Nanobody substitutions against FliL

The target is the flagellar protein FliL from Sphingomonas endophytica.

Target sequence: MLGAAGAFTAQIVQKYQSETAQAQTSFIPVGAITIPLVMPDGRLSTYINVTAELEVSDAEAAHVGAQLPLLLNAVNMQAFRAPLSRGPDGRLPRFREIHHLIETAAAATFGRAAVRRVVVTQIAPQ

Starting nanobody, numbered sequentially rather than by an antibody scheme: QVQLQESGGGLVQAGGSLRLSCAASAANFSVYFMGWYRQAPGKERAAAAAAASNGSTWAADSVKGRFTISRDNAKNTVYLQMNSLKPEDTAVYYCAAYIYEGFGRYYWGQGTQVTVSS

This is the structural model for those sequences.
Amino acid sequence: MLGAAGAFTAQIVQKYQSETAQAQTSFIPVGAITIPLVMPDGRLSTYINVTAELEVSDAEAAHVGAQLPLLLNAVNMQAFRAPLSRGPDGRLPRFREIHHLIETAAAATFGRAAVRRVVVTQIAPQ
Amino acid sequence: QVQLQESGGGLVQAGGSLRLSCAASAANFSVYFMGWYRQAPGKERAAAAAAASNGSTWAADSVKGRFTISRDNAKNTVYLQMNSLKPEDTAVYYCAAYIYEGFGRYYWGQGTQVTVSS
């Protein structure tokens, strides 16, 4: 029943299924990440909680999942190495800054090609 | 509330094989990411192989081609088939599960020792 009735139809379905499989992605939650807010002088100001997801191809899902424990360490190291920008309130960074920090940590952990994009969905004070 | 118990470790000569098992006490086991990690003396724990819930698998370069991960969702069990073992594979092997339900958390087993003698 499925699998088409004719050679032309079967050919189209097969090509579509192949292309869809190549385009399939998964969102892997990084969890509720507690990130240190480090001031430009190196002092710890406070912590924030961040919710994020990683968009990866289905083929990379096992690789990224295997290395998630290392990502959190890399996020902490990057936060101390490149202190987060201060927004108008002086302490809560913007989504772009958190996004960049997590992207940098993910590239260091998984390699630049493994994660298609980082999605930051929430930033909240602790 | 996931409990993981590894088994199948032991002493084996180089070139030999072992099969590790990890039994999970978890509802809805099929939605979990499952992985095998190892920690050699004096080294940090590192990922060896993993199986995502979507069926994809991964193995570290150091074990690729020699280690194969598989899972049996009906038995709530993940396996690591280790072939062509080398002394460098000597480590405590840990099973881990990661839940993707909006909040990510790793659950760890207690580990099983694998010793590969020359």

The structures are computed, not measured, so every effect on binding is a prediction.

The short version for the first trial, Tyr32Leu/Phe103Thr: likely better binding. In CDR1, Tyr32 has no steady target contact, whereas Leu32 packs against Pro29 on a target strand. In CDR3, Phe103 rests on the target's Ala32, while the smaller Thr103 only grazes the target's loop at Gly31. The new nonpolar contact is a plausible source of the gain, but the substitutions are not tested separately. Both enter the template, the best design so far and the basis for each following trial.

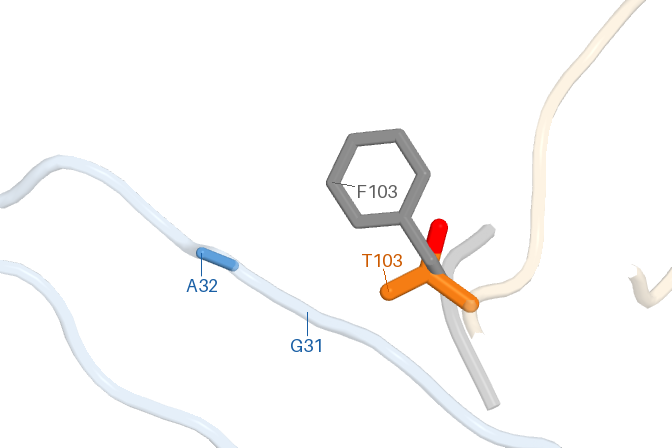
Phe103Thr beside the target's Gly31 and Ala32, with the old side chain gray, the new one orange and target residues blue. In every panel, a dashed line is a polar contact in that particular model; a bond that most other predictions lack is treated as absent in the text.

When Asn54Trp/Trp58His is modeled, the complex is greatly destabilized. In CDR2, Asn54 hydrogen-bonds to the backbone of the target's Asp58; Trp54 gives that up and lies against the target's Ser26 and Ala61. The binder's Trp58 spans the target helix at Ala62, His63, Ala66 and Gln67, but histidine reaches only Ala62 and His63. The binder's Ala52 also loses its helix contacts. Reduced coverage of the helix may explain the drop, and the template is unchanged.

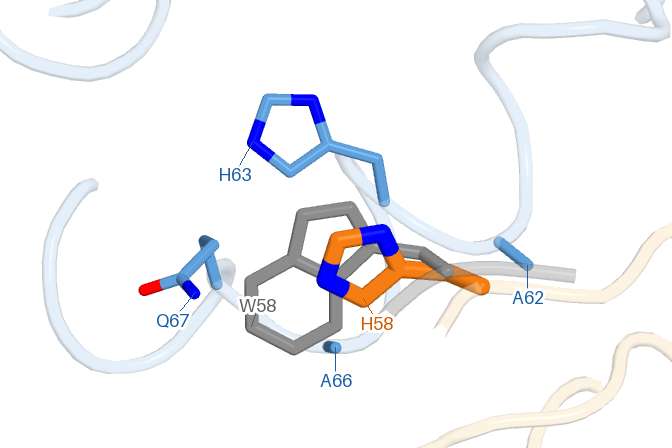
Trp58His with the target's Ala62, His63, Ala66 and Gln67.

Next is Asn54Trp/Tyr100Leu, and predicted affinity is about maintained. Trp54 makes the same trade as before, again at the expense of Ala52's contacts. In CDR3, Leu100 packs on the target's Pro29 just as tyrosine does. This points toward Trp58His as the main liability in the previous trial, although Leu100 could be offsetting a cost of Trp54. Neither substitution is kept.

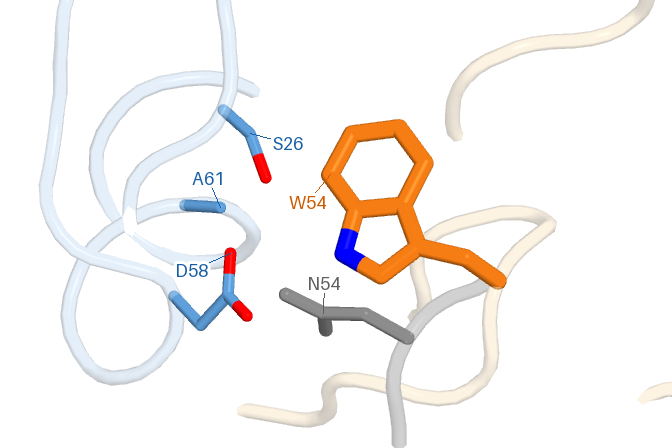
Asn54Trp with the target's Ser26, Asp58 and Ala61.

Computed for Tyr100Arg: tighter binding to the target. Arginine preserves the packing on the target's Pro29, and adds a hydrogen bond to the backbone of Phe27 and a salt bridge with Glu53, both on target strands. The binder's Tyr98 also settles against Pro29. Arginine seems to suit this spot because its aliphatic stem can lie on the proline while its charged tip reaches polar partners. Arg100 joins the template.

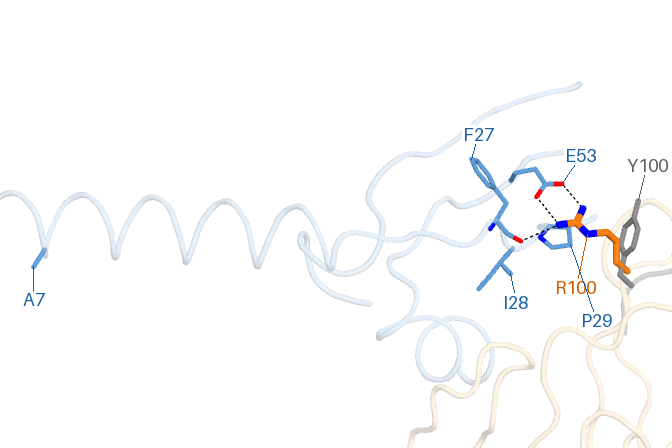
Tyr100Arg with the target's Phe27, Ile28, Pro29 and Glu53.

Relative to the template, Ala51Ile gives a predicted equivalent binder. Either side chain at this CDR2 position only brushes the target's Ala62, so the added bulk apparently finds little to grip. Nearby, the binder's Phe33 shifts from the target's Leu68 to Ala66, and the binder's Ser56 loses its hydrogen bond to the target's Ala62 backbone. The template keeps alanine.

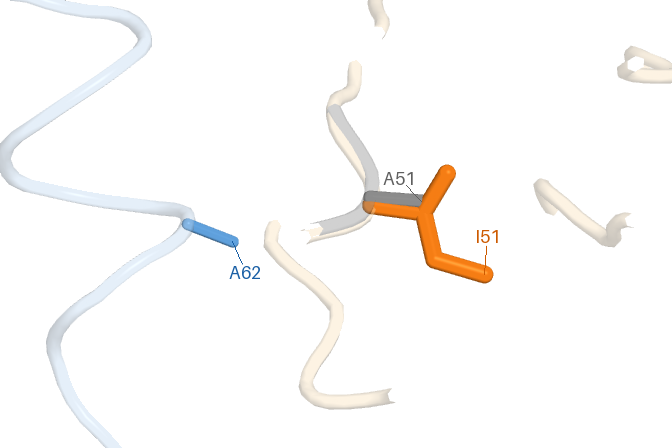
Ala51Ile beside the target's Ala62.

For Ala50Val/Trp58Leu, the short version is likely worse binding. Val50 in CDR2 turns a glancing contact into packing on the target's Ala66. Leu58, like histidine earlier, holds the target's Ala62 and His63 but misses Ala66 and Gln67. The binder's Tyr37 and Thr103 gain backbone hydrogen bonds, while its Ser56 loses the one to the target's Asp58. The repeated pattern suggests that position 58 needs tryptophan's broad face, though Val50 may share the blame. The pair is dropped.

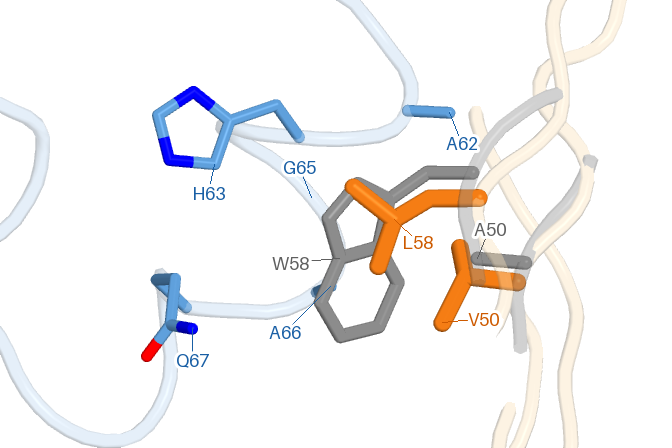
Ala50Val/Trp58Leu with the target's Ala62, His63, Ala66 and Gln67.

When Phe33Trp/Gly104Asp is modeled, the complex is destabilized. Phe33 in CDR1 lies on the target helix at Gly65 and Leu68; tryptophan covers Gly65 and Ala66 instead. Gly104 in CDR3 lightly touches the target's Pro29 and Gly31, whereas aspartate finds no steady partner. The binder's Tyr37, Thr103 and Tyr106 all lose some packing. The bigger ring may crowd the helix, or losing glycine's flexibility may disturb CDR3. The template stays as it is.

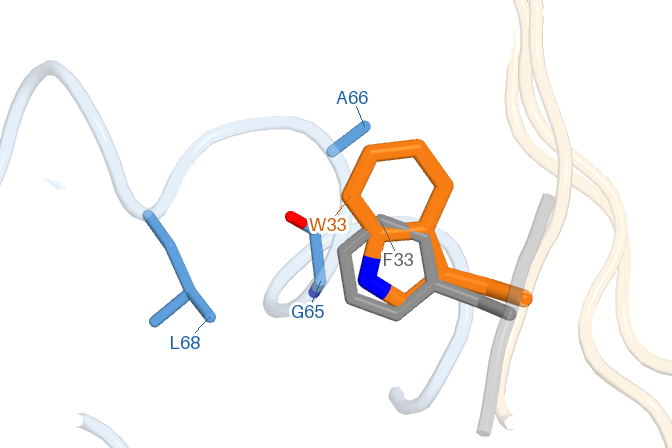
Phe33Trp with the target's Gly65, Ala66 and Leu68.

With Ser30Arg/Phe33Met, predicted affinity improves. Neither serine nor arginine at CDR1 position 30 contacts the target steadily. Met33 exchanges the target's Leu68 for Ala66 while staying on Gly65. The binder's Ala50 now packs on the target's Ala62, and its framework Ala47 leaves Ala66. Trp33 touches the same residues as Met33, so the contacts alone do not explain the gain. A flexible side chain may fit the helix more comfortably, or Arg30 may help indirectly. Both are carried forward.

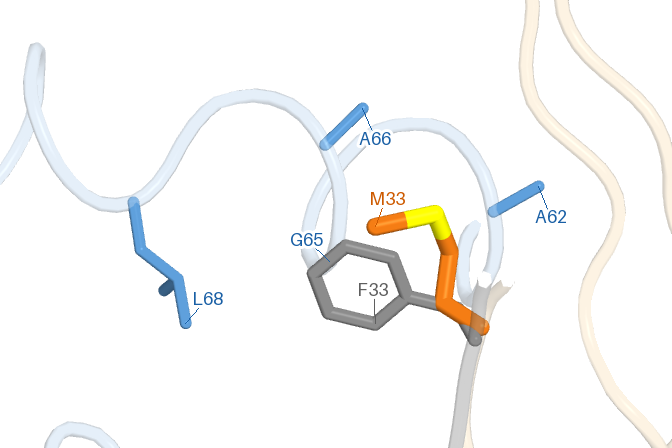
Phe33Met with the target's Ala62, Gly65, Ala66 and Leu68.

Computed for Asn54Gln: essentially unaltered binding. In the current template, Asn54 hydrogen-bonds to the target's Ser26 and to both the side chain and backbone of its Asp58. The longer glutamine keeps the bond to Ser26 but merely packs against Asp58. Together with the Trp54 result, this suggests that the bonds to Asp58 are replaceable. Asparagine remains.

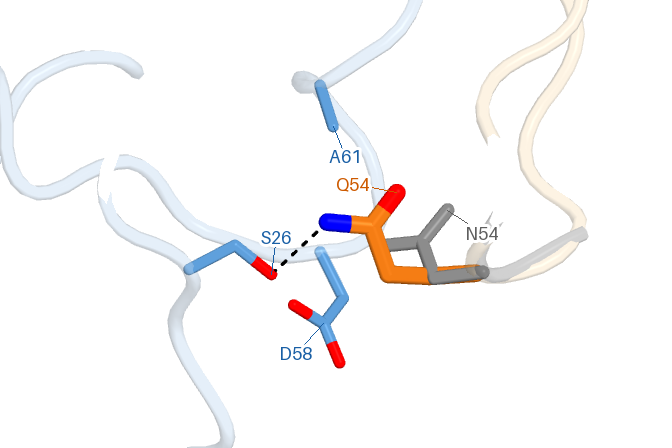
Asn54Gln with the target's Ser26, Asp58 and Ala61.

Compared with the template, Ala50Lys is predicted to make a far poorer binder. Ala50 sits against the target's Ala62, and with lysine the complex cannot be modeled reliably, so no new contacts can be described. A long, charged side chain probably has neither room nor a compensating charge on this alanine-rich helix face. It is not adopted.

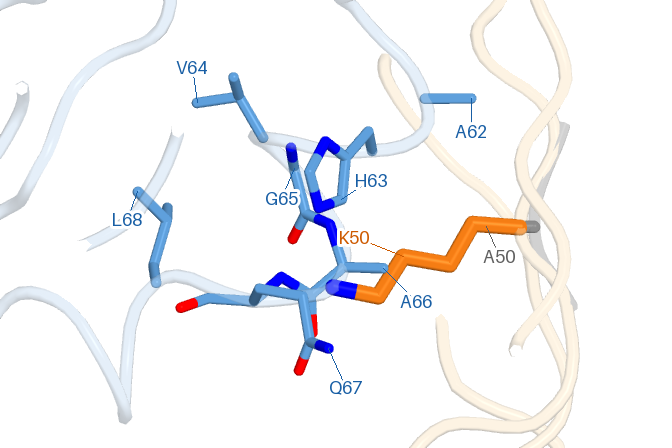
Ala50Lys laid onto the template's pose, beside the target's Ala62, Gly65 and Ala66.

The short version for Leu32Ile/Ala52Leu: likely much worse binding. Ile32 still touches the target's Pro29, and Leu52 in CDR2 meets the target's Ala61 and Ala62 as alanine does. The losses are among the neighbors: the binder's Ala50 and Ser56 lose helix packing, and Asn54 loses its bond to the target's Asp58 backbone. Leucine may wedge CDR2 away from the helix, although a cost from Ile32 cannot be excluded. The template is retained.

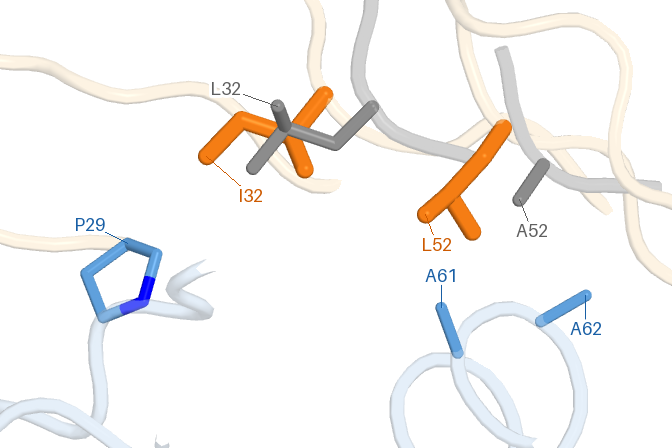
Leu32Ile/Ala52Leu with the target's Pro29, Ala61 and Ala62.

When Met33Glu is modeled, the complex is severely destabilized. Methionine covers the target's Gly65 and Ala66, whereas the glutamate variant has no dependable placement on the target. The side chains are similar in length, so charge is the likely problem: a carboxylate would shed water here without finding a positive partner. Met33 stays.

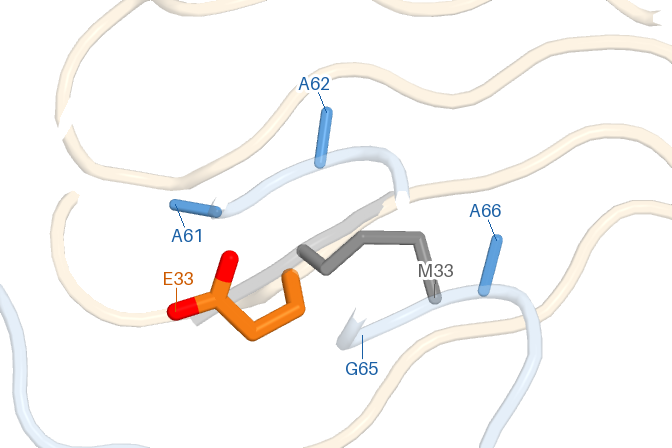
Met33Glu laid onto the template's pose, beside the target's Ala61, Ala62, Gly65 and Ala66.

With Ser56Val/Arg100Trp, predicted affinity worsens. Val56 in CDR2 keeps the packing on the target's Ala59, but lacks the hydroxyl that bonds to the target backbone at Asp58 and Ala62. Trp100 spreads over the target's Pro29, Val30 and Thr51, giving up the Phe27 hydrogen bond and the Glu53 salt bridge. The binder's Asn54 also loses its backbone bond. The extra nonpolar contact apparently does not repay these polar losses, and neither substitution is kept.

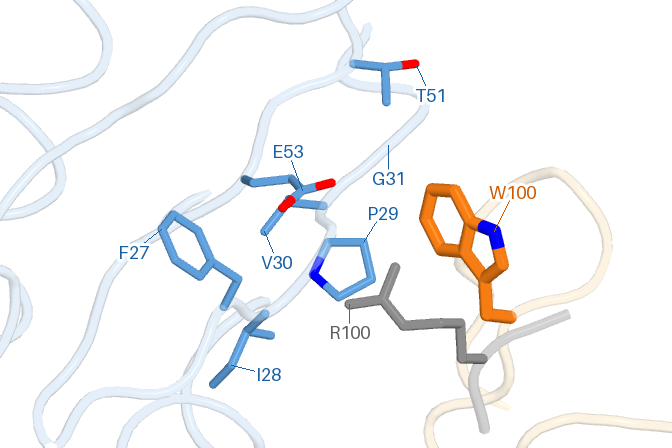
Arg100Trp with the target's Phe27, Pro29, Val30, Thr51 and Glu53.

Computed for Thr103Val: about the same binding. Valine has nearly the shape of threonine, with a methyl replacing the hydroxyl, and packs on the target's Gly31 in the same way. The hydroxyl therefore seems to contribute little here. The template keeps threonine.

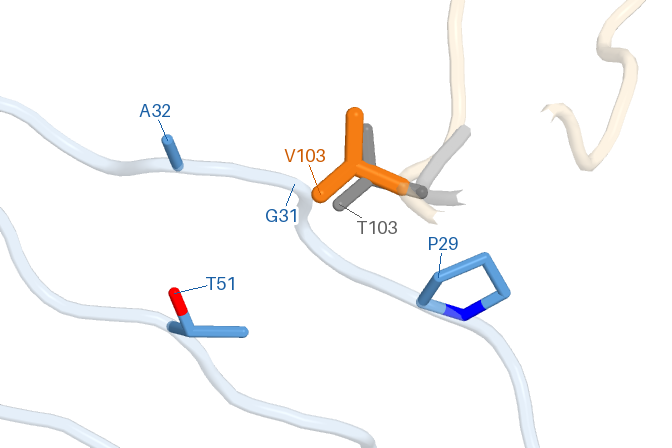
Thr103Val with the target's Pro29, Gly31, Ala32 and Thr51.

Against the template, Thr103Ser/Tyr106Arg yields a predicted equivalent binder. Ser103 stays on the target's Gly31 and adds hydrogen bonds to the backbone there and at the target's Ala32. In CDR3, Arg106 preserves tyrosine's hydrogen bond to the target's Gly65 backbone, but loses the ring's packing on Leu68 and Pro69. A gain and a loss may cancel, or both may be small. The template does not change.

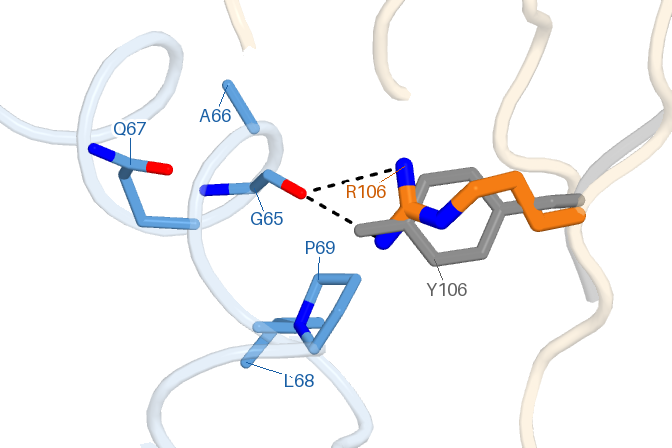
Tyr106Arg with the target's Gly65, Leu68 and Pro69.

In short, Ala50Pro/Tyr98Val likely binds much worse. The variant cannot be positioned on the target with confidence. In the template, Ala50 touches the target's Ala62, while Tyr98 in CDR3 links target strand and helix, bonding to the Pro29 backbone and packing on Pro29 and Leu68. Valine lacks both the reach and the hydroxyl for that role, and proline could distort the binder's strand at position 50. Either might suffice, and both are discarded.

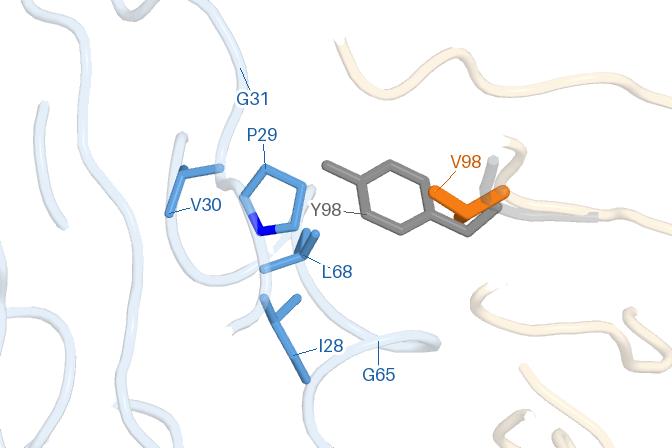
Tyr98Val laid onto the template's pose, beside the target's Pro29, Gly31, Gly65 and Leu68.

When Leu32Ser/Thr103Ile is modeled, the complex is destabilized. The small, polar Ser32 loses leucine's hold on the target's Pro29, while Ile103 packs on the target's Gly31 as threonine does. Since valine is tolerated at 103, the lost proline contact is the likelier cause, though isoleucine is not tested alone. The template stands.

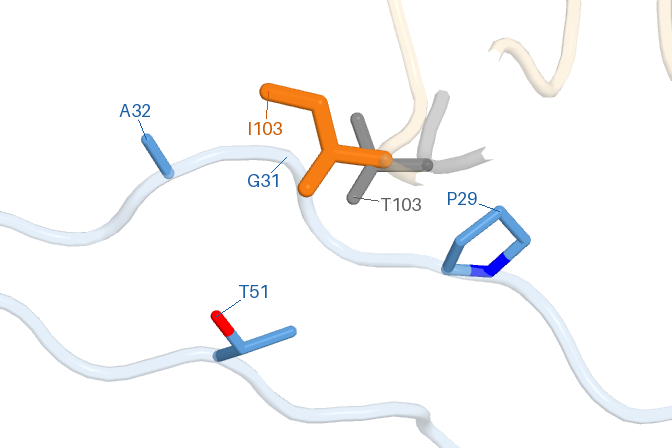
Thr103Ile with the target's Pro29, Gly31, Ala32 and Thr51.

The best design overall carries Ser30Arg/Tyr32Leu/Phe33Met/Tyr100Arg/Phe103Thr. It is predicted to bind far better than the starting nanobody, and its interface is modeled with confidence.

Final sequence: QVQLQESGGGLVQAGGSLRLSCAASAANFRVLMMGWYRQAPGKERAAAAAAASNGSTWAADSVKGRFTISRDNAKNTVYLQMNSLKPEDTAVYYCAAYIREGTGRYYWGQGTQVTVSS

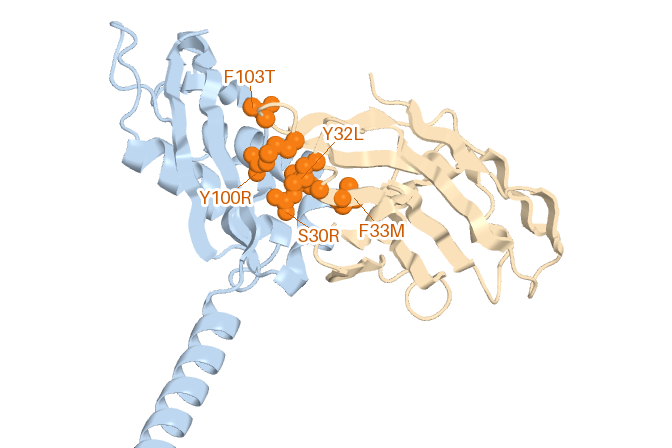
The final complex, with the target pale blue, the binder pale orange and side chains that differ from the start as orange spheres.

The predictions favor a binder that grips both the target's strand around Pro29 and its helical surface from Asp58 to Pro69. On the strand side, they favor a nonpolar leucine at binder position 32, tyrosine at 98 and arginine at 100, all meeting the target's Pro29. Arg100, which also reaches the target's Phe27 backbone and Glu53, is the only gain shown by a lone substitution.

On the helix side, the models favor small alanines at binder positions 50 and 52, a flexible, uncharged methionine at 33, and a broad tryptophan at 58. The binder's Tyr37, Ser56 and Tyr106 supply hydrogen bonds to the target backbone. Binder positions 51 and 54 appear more forgiving, as does 103 among small side chains.

The clearest thing to avoid is charge at binder positions 33 and 50, against the target's alanine-rich helix face. On the weaker evidence of paired substitutions, the predictions also disfavor bulk at 52, smaller side chains at 58 or 98, serine at 32, and trading the polar contacts of 56 and 100 for nonpolar packing.